# A helical minibinder against glutathione S-transferase kappa

An isoleucine on a short helix was the landmark of this site on glutathione S-transferase kappa from leotiomyceta. Its hydrophobic side chain sat between prolines and lysines, and the first helix of an 85-residue minibinder lay against it. All structures and outcomes here reflect a computational prediction of the interface, and none was measured at the bench.

Target sequence: MVPKPKITLYLDTVSPFAYEAYHILRNDPIFKNVDIKYVPIFLGGLMNKCSNTPPIKIKNKDKWINVERLRWAHAFSVPIVTDMPPNFPPNTLPVQRVLAGIEASSSQSQSAVIAALDALYKAFWALGQPIYEPAQLRSVLASSLGGEEAADKVLGAAQTAEVKQRLVENTDKAFAEGAFGLPWFTCTNTKGETEGFWGVDHLGQVVQFLALDKEASGNGGWKSVL

Starting binder: SAERLSDIIQYAYIYFRWFLYMMIDDPEAYVDDMLDRIDEDYDLSDDEREALRSAALAIMDELGDDDDAASITLDEFRALFEEAL

Each mutant was made from, and compared with, the best binder so far, called the reference. Substitutions always refer to the binder.

## Arg37Gln

Arg37, on helix 2, rested against target Lys59. With glutamine, computed binding was essentially unchanged, and the starting design remained the reference. Gln37 hydrogen-bonded to the backbone of target Lys57, perhaps trading one modest contact for another.

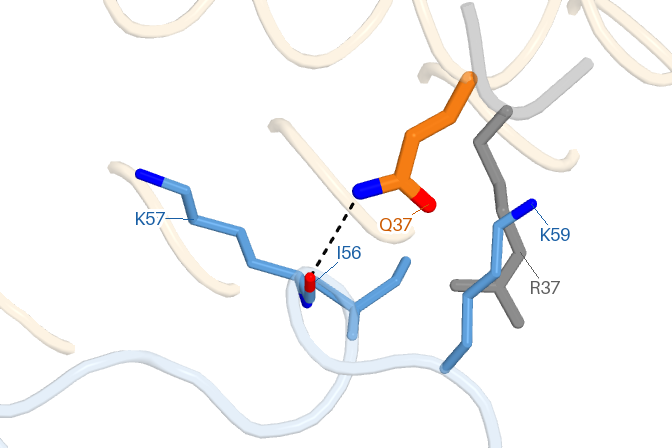
Arg37Gln near target Ile56, Lys57 and Lys59, with the old side chain gray, the new one orange and target residues blue. Dashes in these pictures mark polar contacts in a single prediction; the text follows the consensus of the predictions, so the two can differ.

## Tyr21Ser

Tyr21, on helix 1, lay against target Val14, Phe42, Leu43, Gly44 and Pro89, and hydrogen-bonded to Asp12 and the Gly44 backbone. Serine was computed to be strongly unfavorable. The binder could no longer be placed reliably, probably because so small a side chain could not cover this largely nonpolar patch.

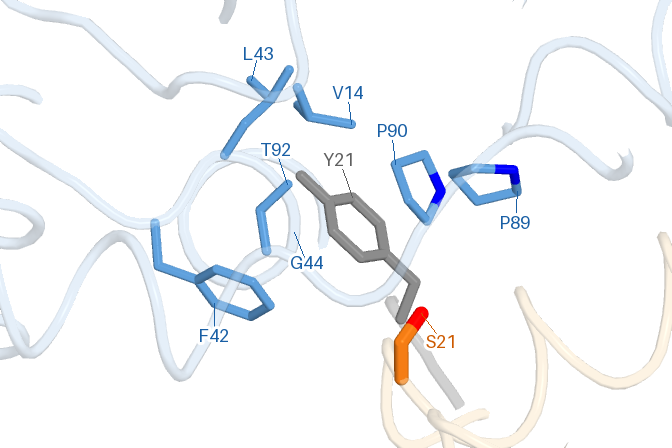
Tyr21Ser laid onto the reference pose, with target Val14, Phe42, Leu43 and Pro89.

## Arg37Glu

This substitution reversed the charge of the arginine lying against target Lys59. Computed binding went down. Glu37 only grazed that lysine, although binder Asp33 gained a salt bridge to target Lys57. Unlike glutamine, glutamate cannot donate a hydrogen bond, which may have left the lost packing uncompensated.

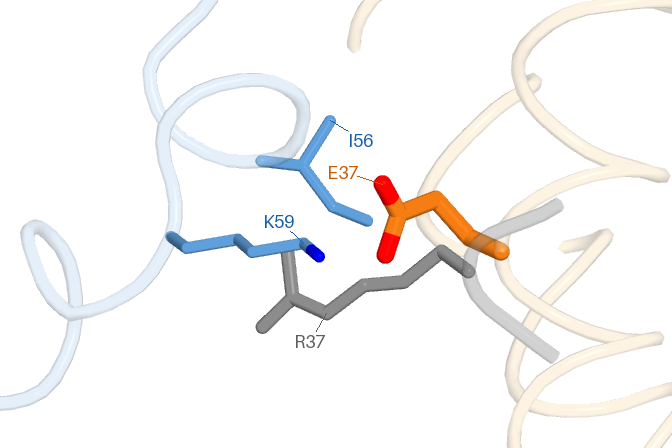
Arg37Glu beside target Ile56 and Lys59.

## Tyr21Phe, Leu63Asn and Ala70Gly

Tyr21 occupied the patch around target Phe42, Leu63 on helix 3 had no lasting target contact, and loop residue Ala70 touched target Asn91. Together the substitutions sent computed binding sharply down, leaving no dependable pose. A polar replacement for leucine or a more flexible loop might have unsettled the fold, but no single cause was isolated.

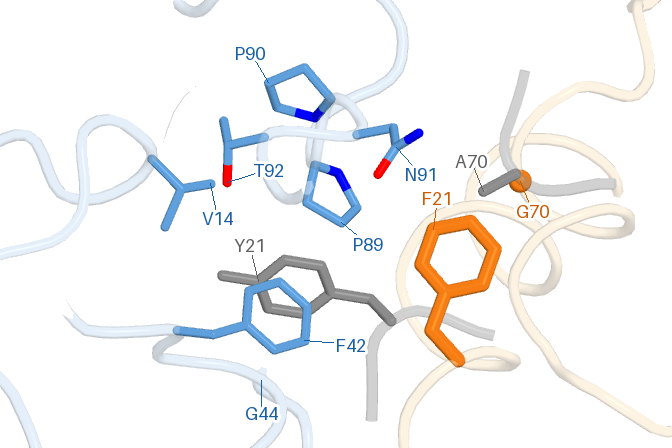
Tyr21Phe and Ala70Gly laid onto the reference pose, with target Phe42, Pro89 and Asn91.

## Glu40Gln

Glu40, on helix 2, formed a salt bridge with target Lys59. Removing its charge left computed binding about level, and the substitution was not kept. Gln40 hardly reached the lysine, suggesting that the bridge had been worth little, as is common for ion pairs exposed to water.

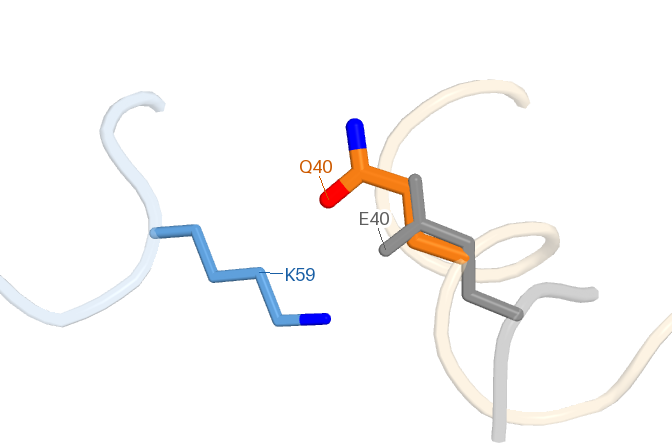
Glu40Gln beside target Lys59.

## Tyr15Phe

Tyr15, on helix 1, leaned on target Ile56 and Lys57. Removing its hydroxyl was computed to be favorable, and this mutant became the reference. Phe15 kept both contacts, while binder Asp33 gained a salt bridge to Lys57. A plain ring may better suit the isoleucine and the lysine's hydrocarbon stem.

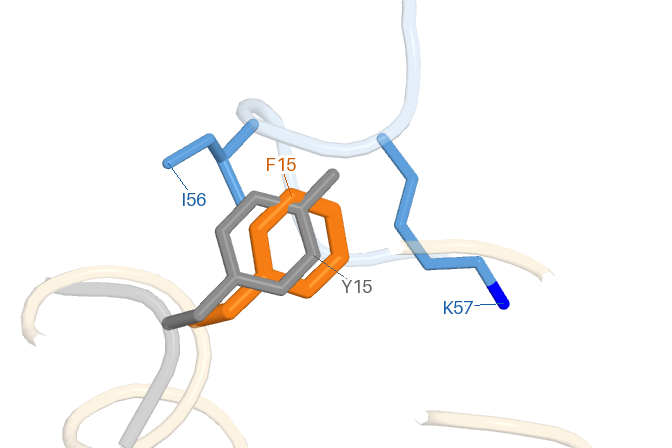
Tyr15Phe with target Ile56 and Lys57.

## Arg17Trp, Tyr21Phe and Ile24Met

Arg17, on helix 1, hydrogen-bonded to the backbone of target Asn87 and Pro89. Tyr21 filled its usual patch, and loop residue Ile24 brushed target Asn48. The combination was computed to be roughly neutral and was not adopted.

The pose, however, changed. Trp17 met target Phe42, Pro90 and Asn91, Phe21 reached a surface including target Leu93, Leu167 and Val168, and Met24 had no stable partner. The new packing may have offset the lost hydrogen bonds.

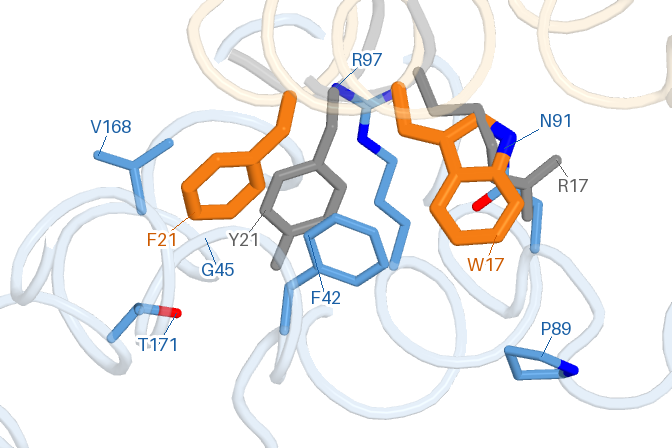
Arg17Trp and Tyr21Phe, with the old binder laid onto the new pose near target Phe42, Asn91 and Val168.

## Phe15Glu, Met22Thr and Met23Asn

Phe15 covered target Ile56 and Lys57, while Met22, at the end of helix 1, touched target Met47 and Pro54. Both Met22 and loop residue Met23 made backbone hydrogen bonds to target Asn48. Computed binding fell steeply, and no reliable pose emerged. Making three hydrophobic side chains polar at once probably removed too much packing.

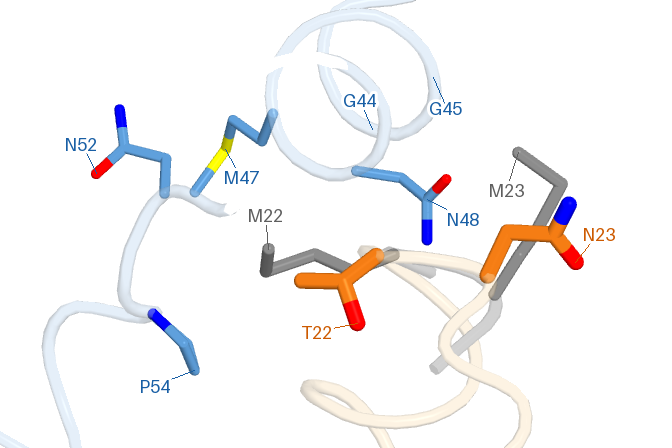
Met22Thr and Met23Asn laid onto the reference pose, with target Met47, Asn48 and Pro54.

## Phe15Tyr, Met22Gln and Tyr30Gln

This mutant restored the hydroxyl near target Ile56, replaced the methionine against target Met47 and Pro54, and changed Tyr30, which skimmed target Pro54 and Lys57 from helix 2. It was computed to be very unfavorable, with no trustworthy placement. Since the starting design had docked with Tyr15, the glutamines were the likelier culprits, though neither was tested alone.

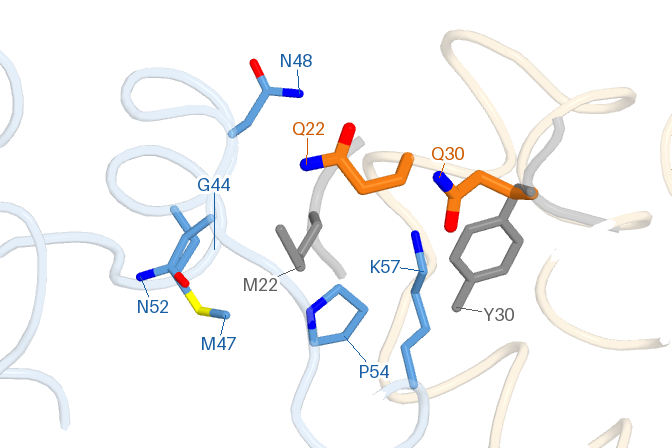
Met22Gln and Tyr30Gln laid onto the reference pose, with target Met47, Pro54 and Lys57.

## Met22Ala, Tyr30Ile and Asp33Val

Met22 lay on target Met47 and Pro54, Tyr30 made glancing contacts nearby, and Asp33 on helix 2 paired with target Lys57. Computed binding went down. The binder shifted to a pose in which none of the new residues steadily touched the target, plausibly because both the methionine packing and the salt bridge were gone.

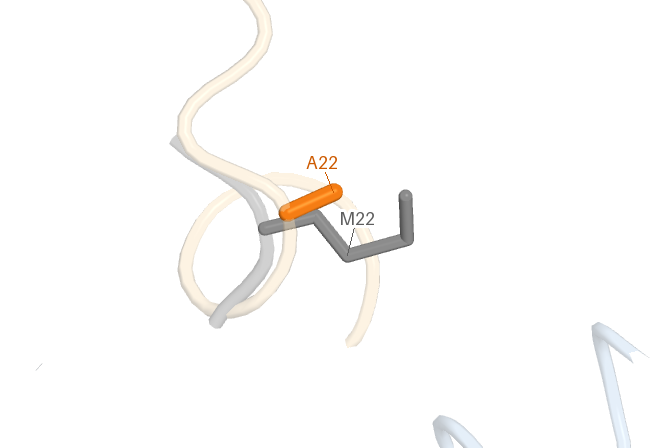
Met22Ala, with the old binder laid onto the new pose and no target residue close enough to draw.

## Tyr21Phe

Here the only change was to remove the hydroxyl of Tyr21, the residue hydrogen-bonded to target Asp12 and Gly44. Computed binding went up, and Phe21 joined Phe15 in the reference. The ring kept all its packing partners, and binder Met23 gained contact with target Phe42. The hydrogen bonds had perhaps not repaid the cost of taking the hydroxyl out of water. In the earlier combinations, the accompanying substitutions had evidently masked this benefit.

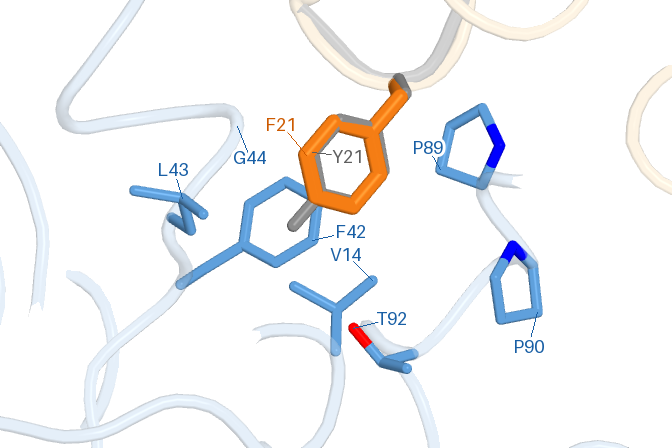
Tyr21Phe with target Val14, Phe42, Leu43, Gly44 and Pro89.

## Phe15Asp, Tyr30Lys and Leu74Met

Phe15 sat on target Ile56 and Lys57, Tyr30 lightly touched target Pro54 and Lys57, and Leu74 on helix 4 just reached target Asn87. The set was computed to be highly unfavorable and gave no convincing pose. As with Phe15Glu, an acid beside the isoleucine was a plausible cause, but both acids came with other substitutions.

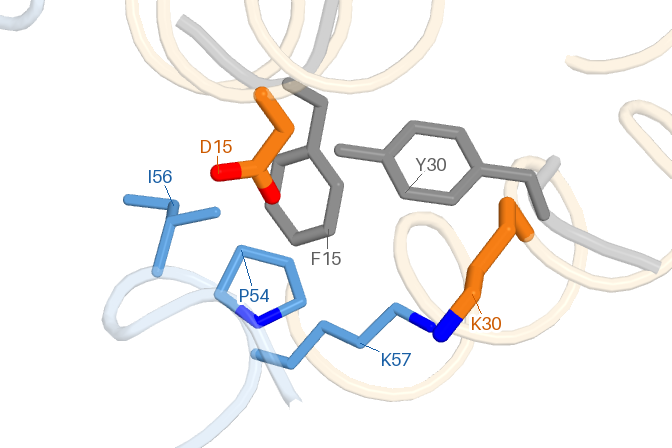
Phe15Asp and Tyr30Lys laid onto the reference pose, with target Pro54, Ile56 and Lys57.

## Met23Gln

Met23 touched target Phe42 and hydrogen-bonded through its backbone to target Asn48. Glutamine lowered computed binding. The binder adopted another pose, with Gln23 against target Lys164, so the methionine may have helped hold the original arrangement in this sequence background.

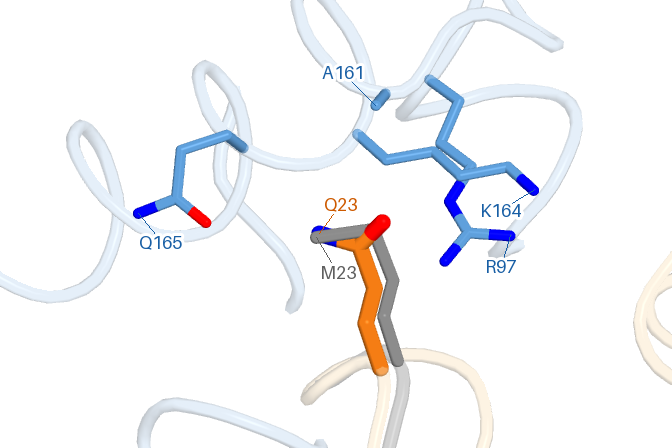
Met23Gln, with the old binder laid onto the new pose near target Arg97, Ala161, Lys164 and Gln165.

## Tyr13Phe, Arg49Tyr and Asp67Glu

Tyr13, on helix 1, rested on target Asn87, whereas Arg49 on helix 3 and Asp67 in a loop had no persistent target contacts. Computed binding scarcely moved, and the reference stood. Phe13 still met Asn87, suggesting that the ring sufficed, and the other two remained off the interface. Binder Met23 lost its contact with target Phe42.

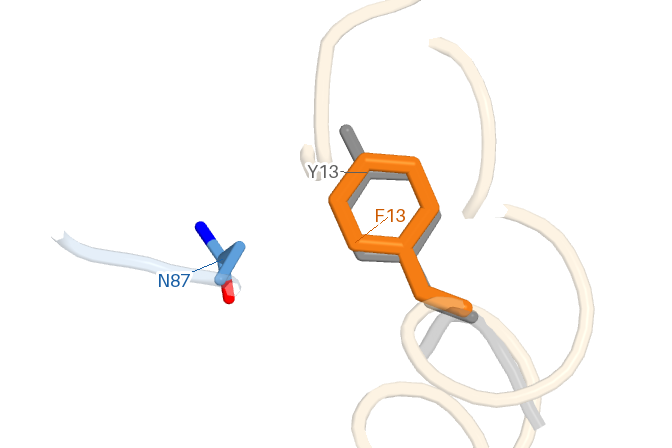
Tyr13Phe beside target Asn87.

## Tyr11Leu, Met23Gln and Asp67Glu

Tyr11, on helix 1, only brushed target Ile56 in the reference. Met23 engaged target Phe42 and Asn48, and Asp67 had no regular target partner. The combination was computed to be favorable, and all three substitutions entered the reference.

Leu11 settled against Ile56, Gln23 retained the methionine's contacts, and Glu67 stayed unengaged. A better fit of leucine may have steadied the pose enough to accommodate a glutamine that was unfavorable alone, but no mutant isolated Tyr11Leu.

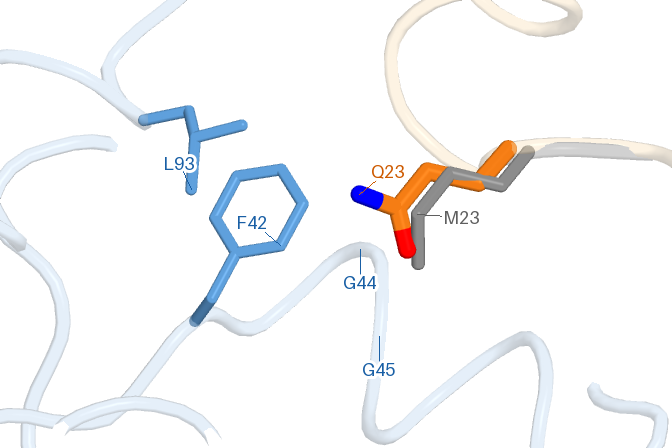
Met23Gln with target Phe42, Gly44, Gly45 and Leu93.

## Trp18Glu, Phe21Leu and Asp41Trp

Trp18, on helix 1, spanned target Met47, Pro54, Pro55, Ile56, Phe88 and Pro89. Phe21 filled the adjoining patch, and Asp41 on helix 2 formed a salt bridge with target Lys59. Computed binding dropped heavily, and the binder had no well-defined placement. Losing both central rings was the likely reason, although the effect of Asp41Trp could not be separated.

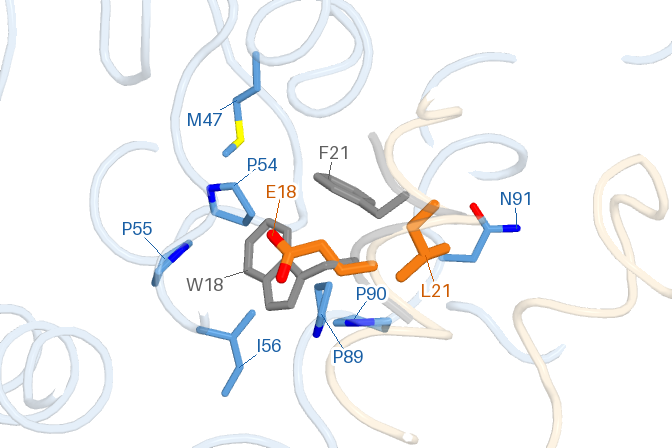
Trp18Glu and Phe21Leu laid onto the reference pose, with target Met47, Pro54, Ile56 and Pro89.

## Tyr11Leu, Tyr15Phe, Tyr21Phe, Met23Gln and Asp67Glu together

The best design carried these five substitutions. Its computed binding was far above that of the start, and its interface was predicted with confidence.

Final binder: SAERLSDIIQLAYIFFRWFLFMQIDDPEAYVDDMLDRIDEDYDLSDDEREALRSAALAIMDELGDDEDAASITLDEFRALFEEAL

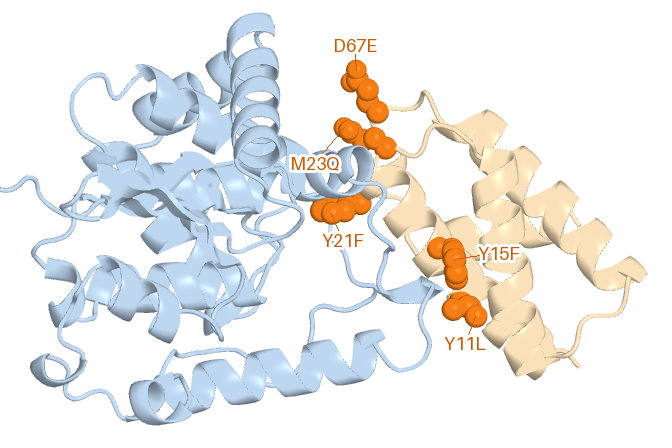
The final complex, with the target pale blue, the binder pale orange and side chains differing from the start as orange spheres.

## What this target wanted

The predictions favored a hydrophobic face on binder helix 1: Leu11, Ile14 and Phe15 around target Ile56, Trp18 among the target's prolines, Phe21 on target Val14 and Phe42, and Met22 on target Met47 and Pro54. The clearest evidence was at positions 15 and 21, where phenylalanine outperformed tyrosine in single substitutions. Support for Leu11, Trp18 and Met22 came from contacts and combined substitutions, and Ile14 was never varied.

Polar contacts bordered that face. Binder Arg17 held the target backbone at Asn87 and Pro89, the binder backbone at 22 and 23 met target Asn48, and binder Asp33 and Asp41 paired with target Lys57 and Lys59, respectively. Glutamine was tolerated at binder positions 37 and 40, but at 23 it depended on the accompanying substitutions.

The predictions argued against serine at 21 and glutamate at 37, and against the combinations that put an acid at 15 or 18, or a small or polar residue at 22.